Biochemist: The target is a thioesterase superfamily protein from Frankiaceae, possibly one domain of it: METPVRMTPDPERRELARYPWVHEIRARFADVDNLGHINNVAVVSYYEDARATFNNELLGLFSLHGSAKAGPFHFLVAQSKVDYLAEAHYPGTFQVGVAIGPIGRSSVIYYAGLFRDGRCLGLADAVLVHRVEGSTTPVPPDRRALLEKMAFRGGN

The starting minibinder has 65 residues: EIVFIFKDENLTVKLTIDDDGTIDLKITYKNKDGIIIISEFRFPAADRHGIDITDLIRYTIDIFD

This is the structural model for those sequences.
Amino acid sequence: METPVRMTPDPERRELARYPWVHEIRARFADVDNLGHINNVAVVSYYEDARATFNNELLGLFSLHGSAKAGPFHFLVAQSKVDYLAEAHYPGTFQVGVAIGPIGRSSVIYYAGLFRDGRCLGLADAVLVHRVEGSTTPVPPDRRALLEKMAFRGGN
Amino acid sequence: EIVFIFKDENLTVKLTIDDDGTIDLKITYKNKDGIIIISEFRFPAADRHGIDITDLIRYTIDIFD
């Protein structure tokens, strides 16, 4: 019987050193299921928190109150993909690596990985679209330049 | 390969189970502003326990509405 086709993420994506920016997240008891594992939604929230923190530190554009009522979003998450490669356990801390992938006219691809003790537990990709007051607009040149400095360190 | 598709006016949920047991949950949602949002969650066969399909669907809808 032939071996089934297996999803094989790019090995470089599973190396924390490829990410120019790293965020530390401590697991909370509220994040666990009955078996001490971090639930799937909590894992997604770790990636979102890291991206929001990254953008706020790099661009100064994102409010932690983030809703449309608290202020305008400058980026909309239009697409996301999360790979759950291994279980994440409570208690303890994780590292989320964040890097910039391709930058389009109005879109930016964010790469992220979830790590503990050098082991990659998951990967996340997100396509964020630059918007002003509900309209898709080009990424301004100064923001593009900042994002380009944080590119994923692959392909060498 | 096993595929399940659930479709409503603004929501499509596609669940795929590959031959190796990998589960792919893809959610396409049209929010109240008419914007198409796509979220995909993938679980290799070795780590299928604790797949929160309903919670992932709700989270996707809530965060984009």

Where does it sit?

Structural biologist: Its fourth strand pairs with a target strand, while its helix rests against a neighboring helical surface. All structures and binding effects here are computed, not measured.

Biochemist: With that binder as the reference, what does Phe41→Ile do?

Structural biologist: Phe41 nestles among the target's Val44, Val82 and Tyr84. Predicted binding is much weaker, and the mutant cannot be placed reliably. A smaller, branched side chain probably cannot fill the ring's space.

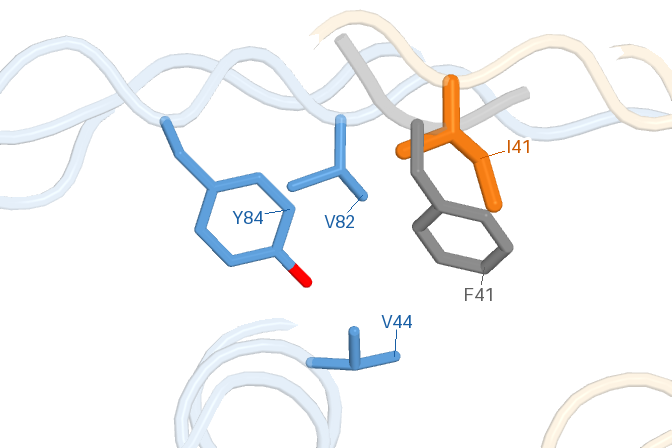
Phe41→Ile overlaid on the reference pose, with the old side chain gray, the new orange, and target Val44, Val82 and Tyr84 blue. In every panel, a dashed line is a polar contact in that particular model; the discussion ignores those that don't recur across predictions.

Biochemist: And Ile38→Thr with Arg42→Asn?

Structural biologist: Both positions form backbone hydrogen bonds with the target strand, and Arg42 also touches target Met7 and Asp83. Predicted binding hardly changes. The Met7 contact goes, but the backbone bonds survive, which may explain the tolerance.

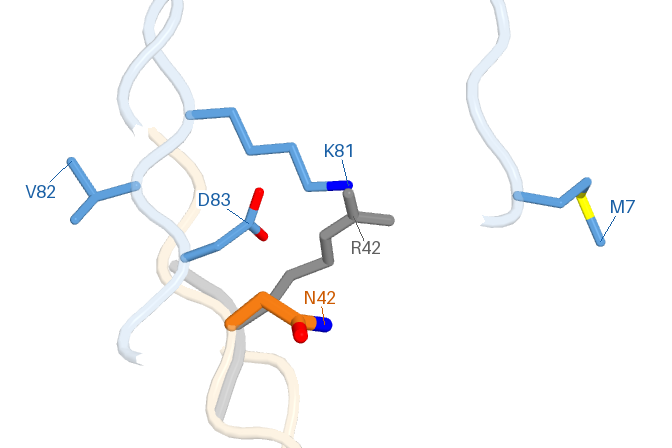
Arg42→Asn beside target Met7, Lys81, Val82 and Asp83.

Biochemist: What about Tyr59→Asn, in the helix?

Structural biologist: Tyr59 covers target Val41 and Val44 and hydrogen-bonds to Glu48. This mutant comes out far behind in the prediction. The pose shifts and asparagine retains only Val41, probably being too short to reach the glutamate.

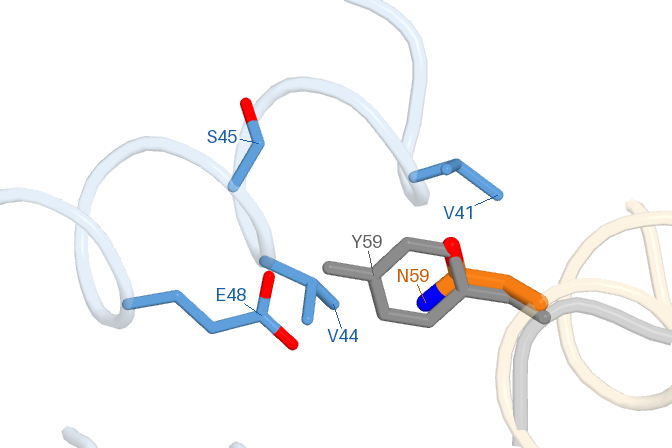
Tyr59→Asn near target Val41, Val44 and Glu48.

Biochemist: Phe43→Met together with Asp55→Asn?

Structural biologist: Phe43 lies against target Asn40 and Tyr84, while Asp55 grazes Val41. The prediction is about level with the reference. Methionine keeps the Tyr84 contact, so a flexible hydrophobic chain seems adequate here.

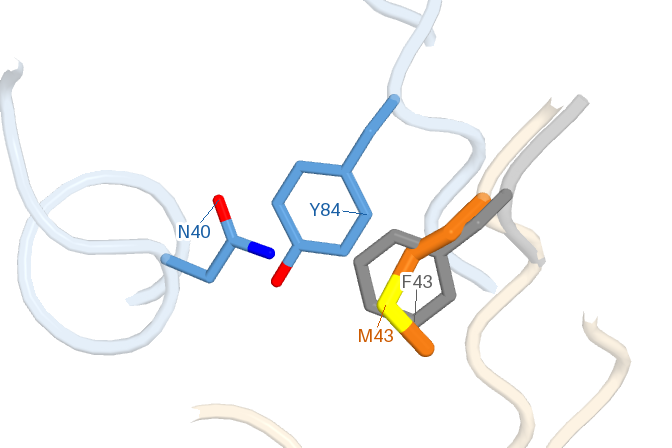
Phe43→Met with target Asn40 and Tyr84.

Biochemist: How about Thr16→Ile, Ile63→Phe and Phe64→His?

Structural biologist: Thr16 has no lasting contact; in the helix, Ile63 brushes target Glu48 and Phe64 meets Val77. Predicted binding stays similar. Phe63 contacts both target residues and His64 hydrogen-bonds to Val77's backbone, without evident net benefit.

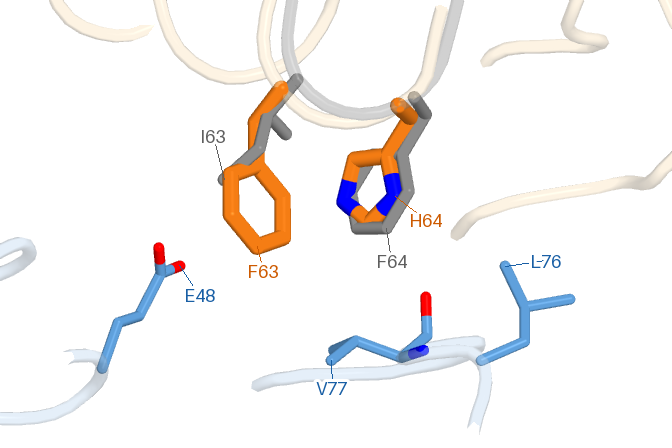
Ile63→Phe and Phe64→His near target Glu48, Leu76 and Val77.

Biochemist: What happens with Ile35→Glu?

Structural biologist: Ile35, early in the pairing strand, leans on target Leu76. The change is computed to be unfavorable. Glutamate keeps that contact and adds a salt bridge to target Arg131, while binder Ile38 gains target Gln79, so the contacts don't explain the setback.

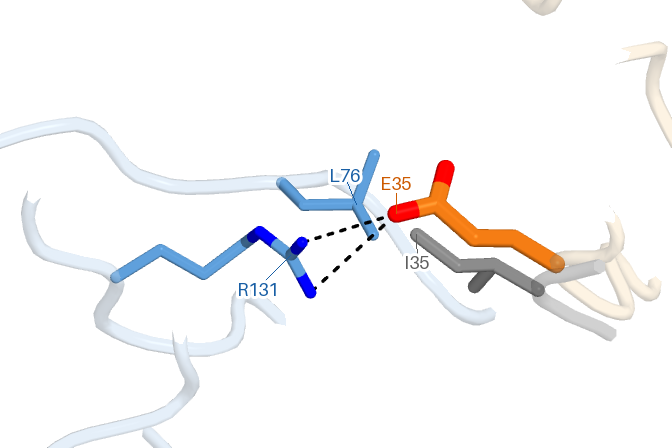
Ile35→Glu beside target Leu76 and Arg131.

Biochemist: And Asp19→Glu with Phe41→Asp?

Structural biologist: Asp19, in a loop, has no regular partner; Phe41 occupies the target's Val44, Val82 and Tyr84 patch. This is a far poorer predicted binder, with no dependable placement. Burying a charge in that hydrophobic patch is the likely cause, though the changes aren't separated.

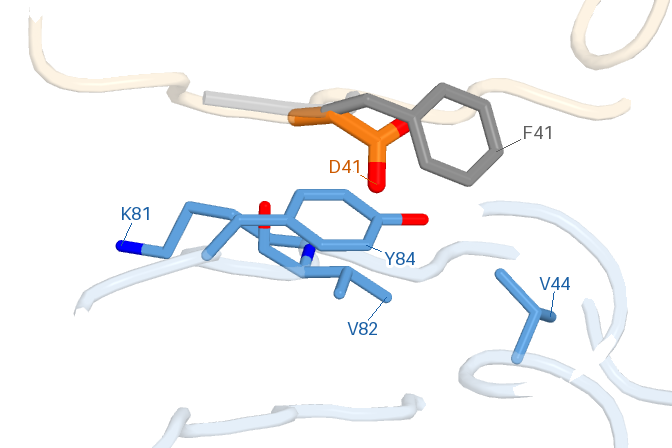
Phe41→Asp overlaid on the reference pose, with target Val44, Val82 and Tyr84.

Biochemist: What of Ile37→Leu plus Tyr59→Arg?

Structural biologist: Ile37 touches target Ala78, and Tyr59 spans Val41, Val44 and Glu48. The pair is computed to be roughly neutral. Leucine adds target Val77; arginine contacts Val41 and Ser45 and forms a salt bridge with Glu48, plausibly replacing tyrosine's hydrogen bond.

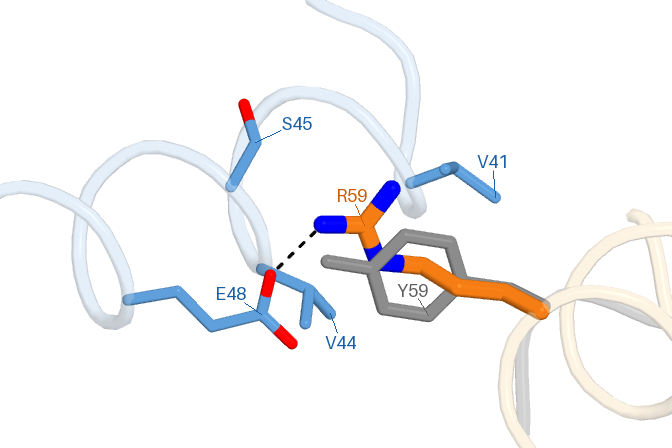
Tyr59→Arg with target Val41, Val44, Ser45 and Glu48.

Biochemist: Leu56→Ser and Phe64→Pro?

Structural biologist: From the helix, Leu56 presses against target Asn40 and Val41, and Phe64 against Val77. The changes are predicted to weaken binding greatly. The binder sits differently, with Ser56 hydrogen-bonding to target Gln79 and Pro64 lacking stable contact. Lost hydrophobic surface and proline's disruption of the helix could both contribute.

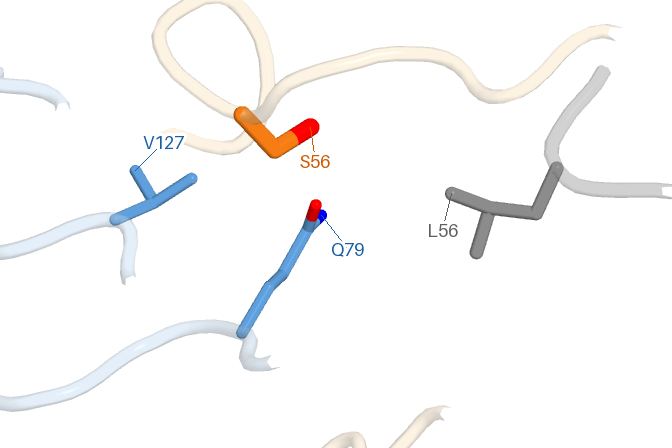
Leu56→Ser, with the old binder overlaid on the new pose, near target Gln79 and Val127.

Biochemist: What does Asp47→Met do?

Structural biologist: Asp47 sits in a loop near target Glu87, another negative charge. Predicted binding is stronger, and this mutant becomes the reference. Methionine lies against target Tyr84, Ala86 and Glu87, probably both relieving repulsion and burying more surface.

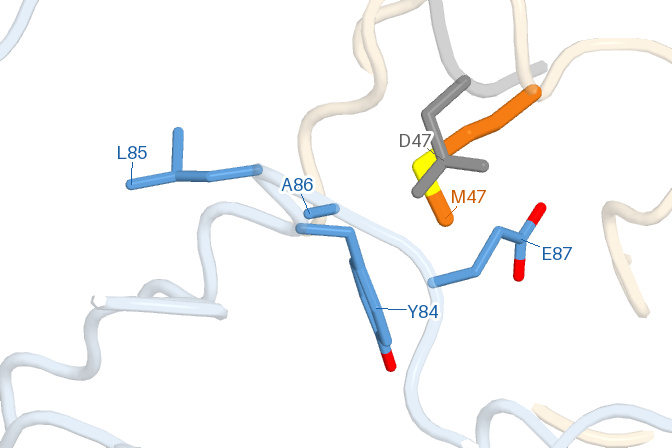
Asp47→Met beside target Tyr84, Ala86 and Glu87.

Biochemist: And Asp18→Glu, Glu40→Pro and Pro44→Leu?

Structural biologist: Asp18 forms a salt bridge with target Arg6, Glu40 pairs with the backbone of Ser80 and Val82, and Pro44 skims Met7, Tyr84 and Leu85. The mutant falls far behind in the prediction, and its position is uncertain. Proline lacks an amide hydrogen, so Pro40 may break the strand pairing, although the other changes could contribute.

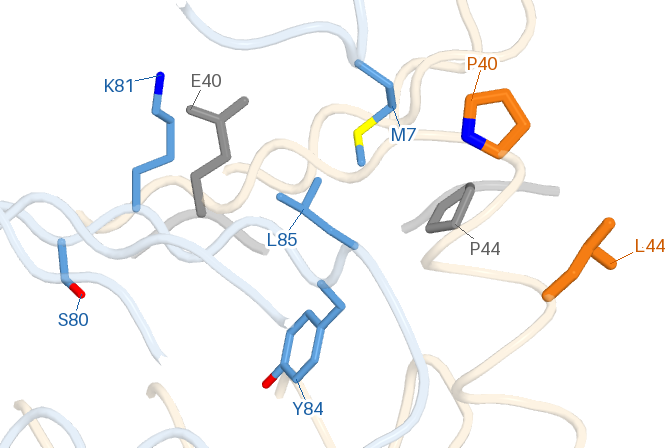
Glu40→Pro and Pro44→Leu overlaid on the reference pose, with target Met7, Ser80, Lys81, Tyr84 and Leu85.

Biochemist: What about Arg42→Asn alone?

Structural biologist: In this reference, Arg42 touches target Met7, hydrogen-bonds to Arg6's backbone and forms a salt bridge with Asp83, despite positive Lys81 nearby. Predicted binding is weaker. Asparagine keeps the strand pairing and touches Asp83, and binder Ser39 gains a hydrogen bond to target Ser80. Arginine's extra polar contacts, absent in the starting design, may explain why replacing it costs more now.

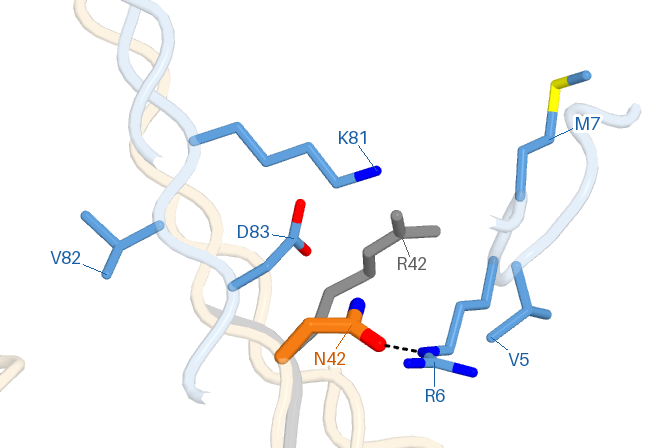
Arg42→Asn near target Arg6, Met7, Lys81 and Asp83.

Biochemist: How do Glu1→Ser, Ile38→Thr and Tyr59→His fare?

Structural biologist: Glu1 has no consistent contact, Ile38 pairs with target Ala78 and Ser80, and Tyr59 meets Val41, Val44 and Glu48. The mutant comes out ahead in the prediction, so all three changes enter the reference. Thr38 preserves the backbone bonds; His59 keeps Val41 and the Glu48 hydrogen bond. Reaching Glu48 may be what makes a replacement acceptable, but the contacts don't explain the gain.

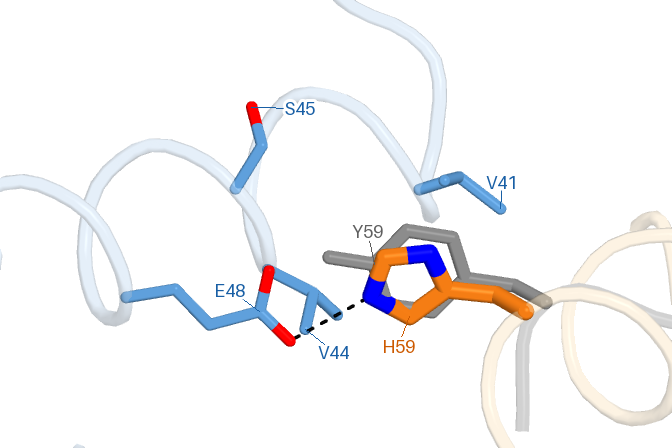
Tyr59→His beside target Val41, Val44 and Glu48.

Biochemist: Phe43→Tyr with Asp55→Glu?

Structural biologist: Phe43 rests on target Asn40 and Tyr84, and Asp55 just reaches Val41. The pair is predicted to weaken binding. Those contacts persist, and tyrosine adds a hydrogen bond to Asn40. Stripping water from its hydroxyl might cost more than that bond returns, but Glu55 could also be responsible.

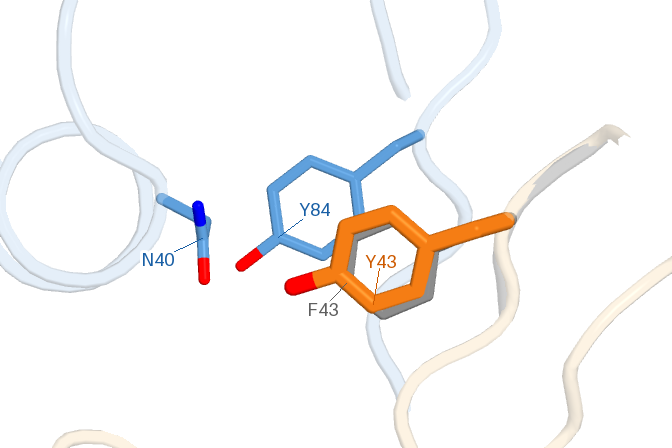
Phe43→Tyr with target Asn40 and Tyr84.

Biochemist: And Ile35→Asp with Phe64→His?

Structural biologist: Ile35 contacts target Leu76, and Phe64 contacts Val77. This is a better predicted binder and becomes the reference. Asp35 keeps Leu76 and forms a salt bridge with target Arg131, while His64 only grazes Val77. Binder Ile37 moves from target Ala78 to Leu76, and binder Ser39 hydrogen-bonds to Ser80. Glutamate made the same bridge yet fell behind, so aspartate's shorter reach or His64 may matter.

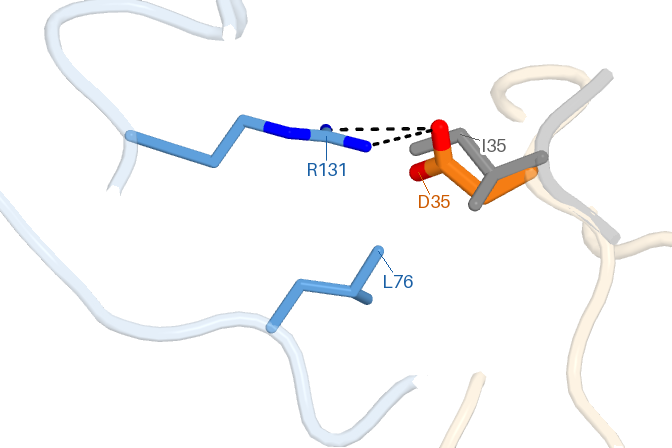
Ile35→Asp beside target Leu76 and Arg131.

Biochemist: What about Asp35→Arg, Pro44→Val and Ile51→Asn?

Structural biologist: Asp35 engages target Leu76 and Arg131; in the loops, Pro44 brushes target Tyr84 and Leu85, and Ile51 brushes Asn40. The combination is computed to be unfavorable. Arg35 and Val44 hydrogen-bond to the target backbone at Val77 and Tyr84 respectively, but the salt bridge goes and Asn51 finds no steady partner. Binder Ile37, Arg42 and Asp52 lose contacts too. These losses probably outweigh the gains.

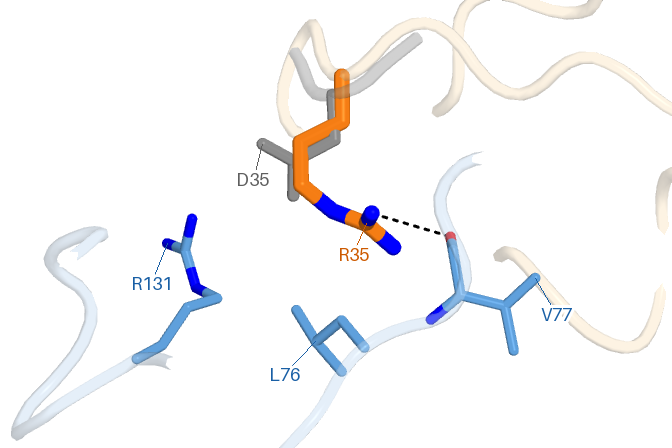
Asp35→Arg near target Leu76, Val77 and Arg131.

Biochemist: And Thr22→Ser with Arg42→Asn?

Structural biologist: Thr22, in the third strand, makes no persistent contact; Arg42's side chain now lies against target Lys81 and Asp83. Predicted binding is essentially unchanged. Ser22 reaches target Arg6, while Asn42 keeps the pairing and hydrogen-bonds to Asp83. Arginine has no salt bridge in this reference, so there may be less to lose.

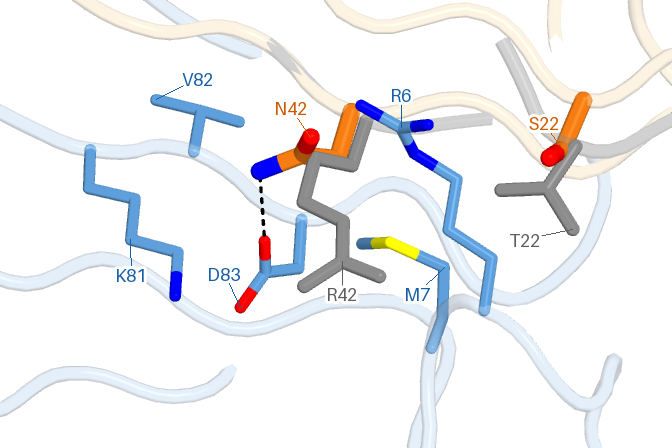
Thr22→Ser and Arg42→Asn with target Arg6, Lys81 and Asp83.

Biochemist: Which design is best overall?

Structural biologist: The one carrying Glu1→Ser, Ile35→Asp, Ile38→Thr, Asp47→Met, Tyr59→His and Phe64→His. Its predicted binding is much stronger than the starting design's, and its interface is confidently modelled: SIVFIFKDENLTVKLTIDDDGTIDLKITYKNKDGDIITSEFRFPAAMRHGIDITDLIRHTIDIHD

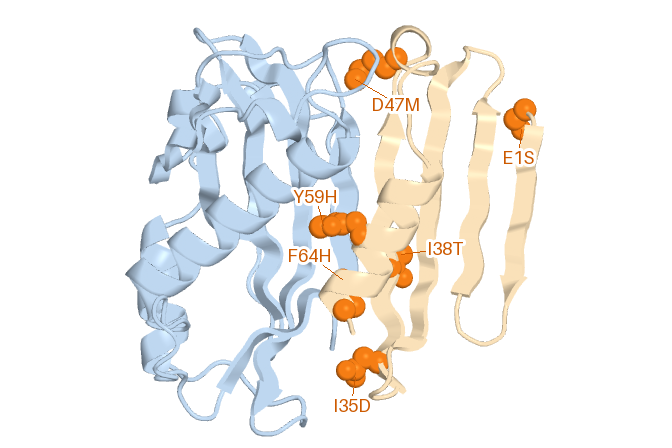
The final complex, with the target pale blue, the binder pale orange and the changed side chains as orange spheres.

Biochemist: So what does this target want from a binder?

Structural biologist: The predictions favor a strand whose positions 38, 40 and 42 pair with the target backbone from Ala78 to Tyr84. Around it they favor hydrophobic side chains: phenylalanine at 41, phenylalanine or methionine at 43, methionine at 47 and probably leucine at 56. Position 59 suits a hydrogen-bond donor that reaches target Glu48, and 35 suits aspartate facing target Arg131, at least alongside binder His64.

They argue against isoleucine at 41, asparagine at 59, glutamate at 35 and a negative charge beside target Glu87. Less certainly, because other changes came along, they also disfavor aspartate at 41, arginine at 35, tyrosine at 43, and proline in the pairing strand or the helix.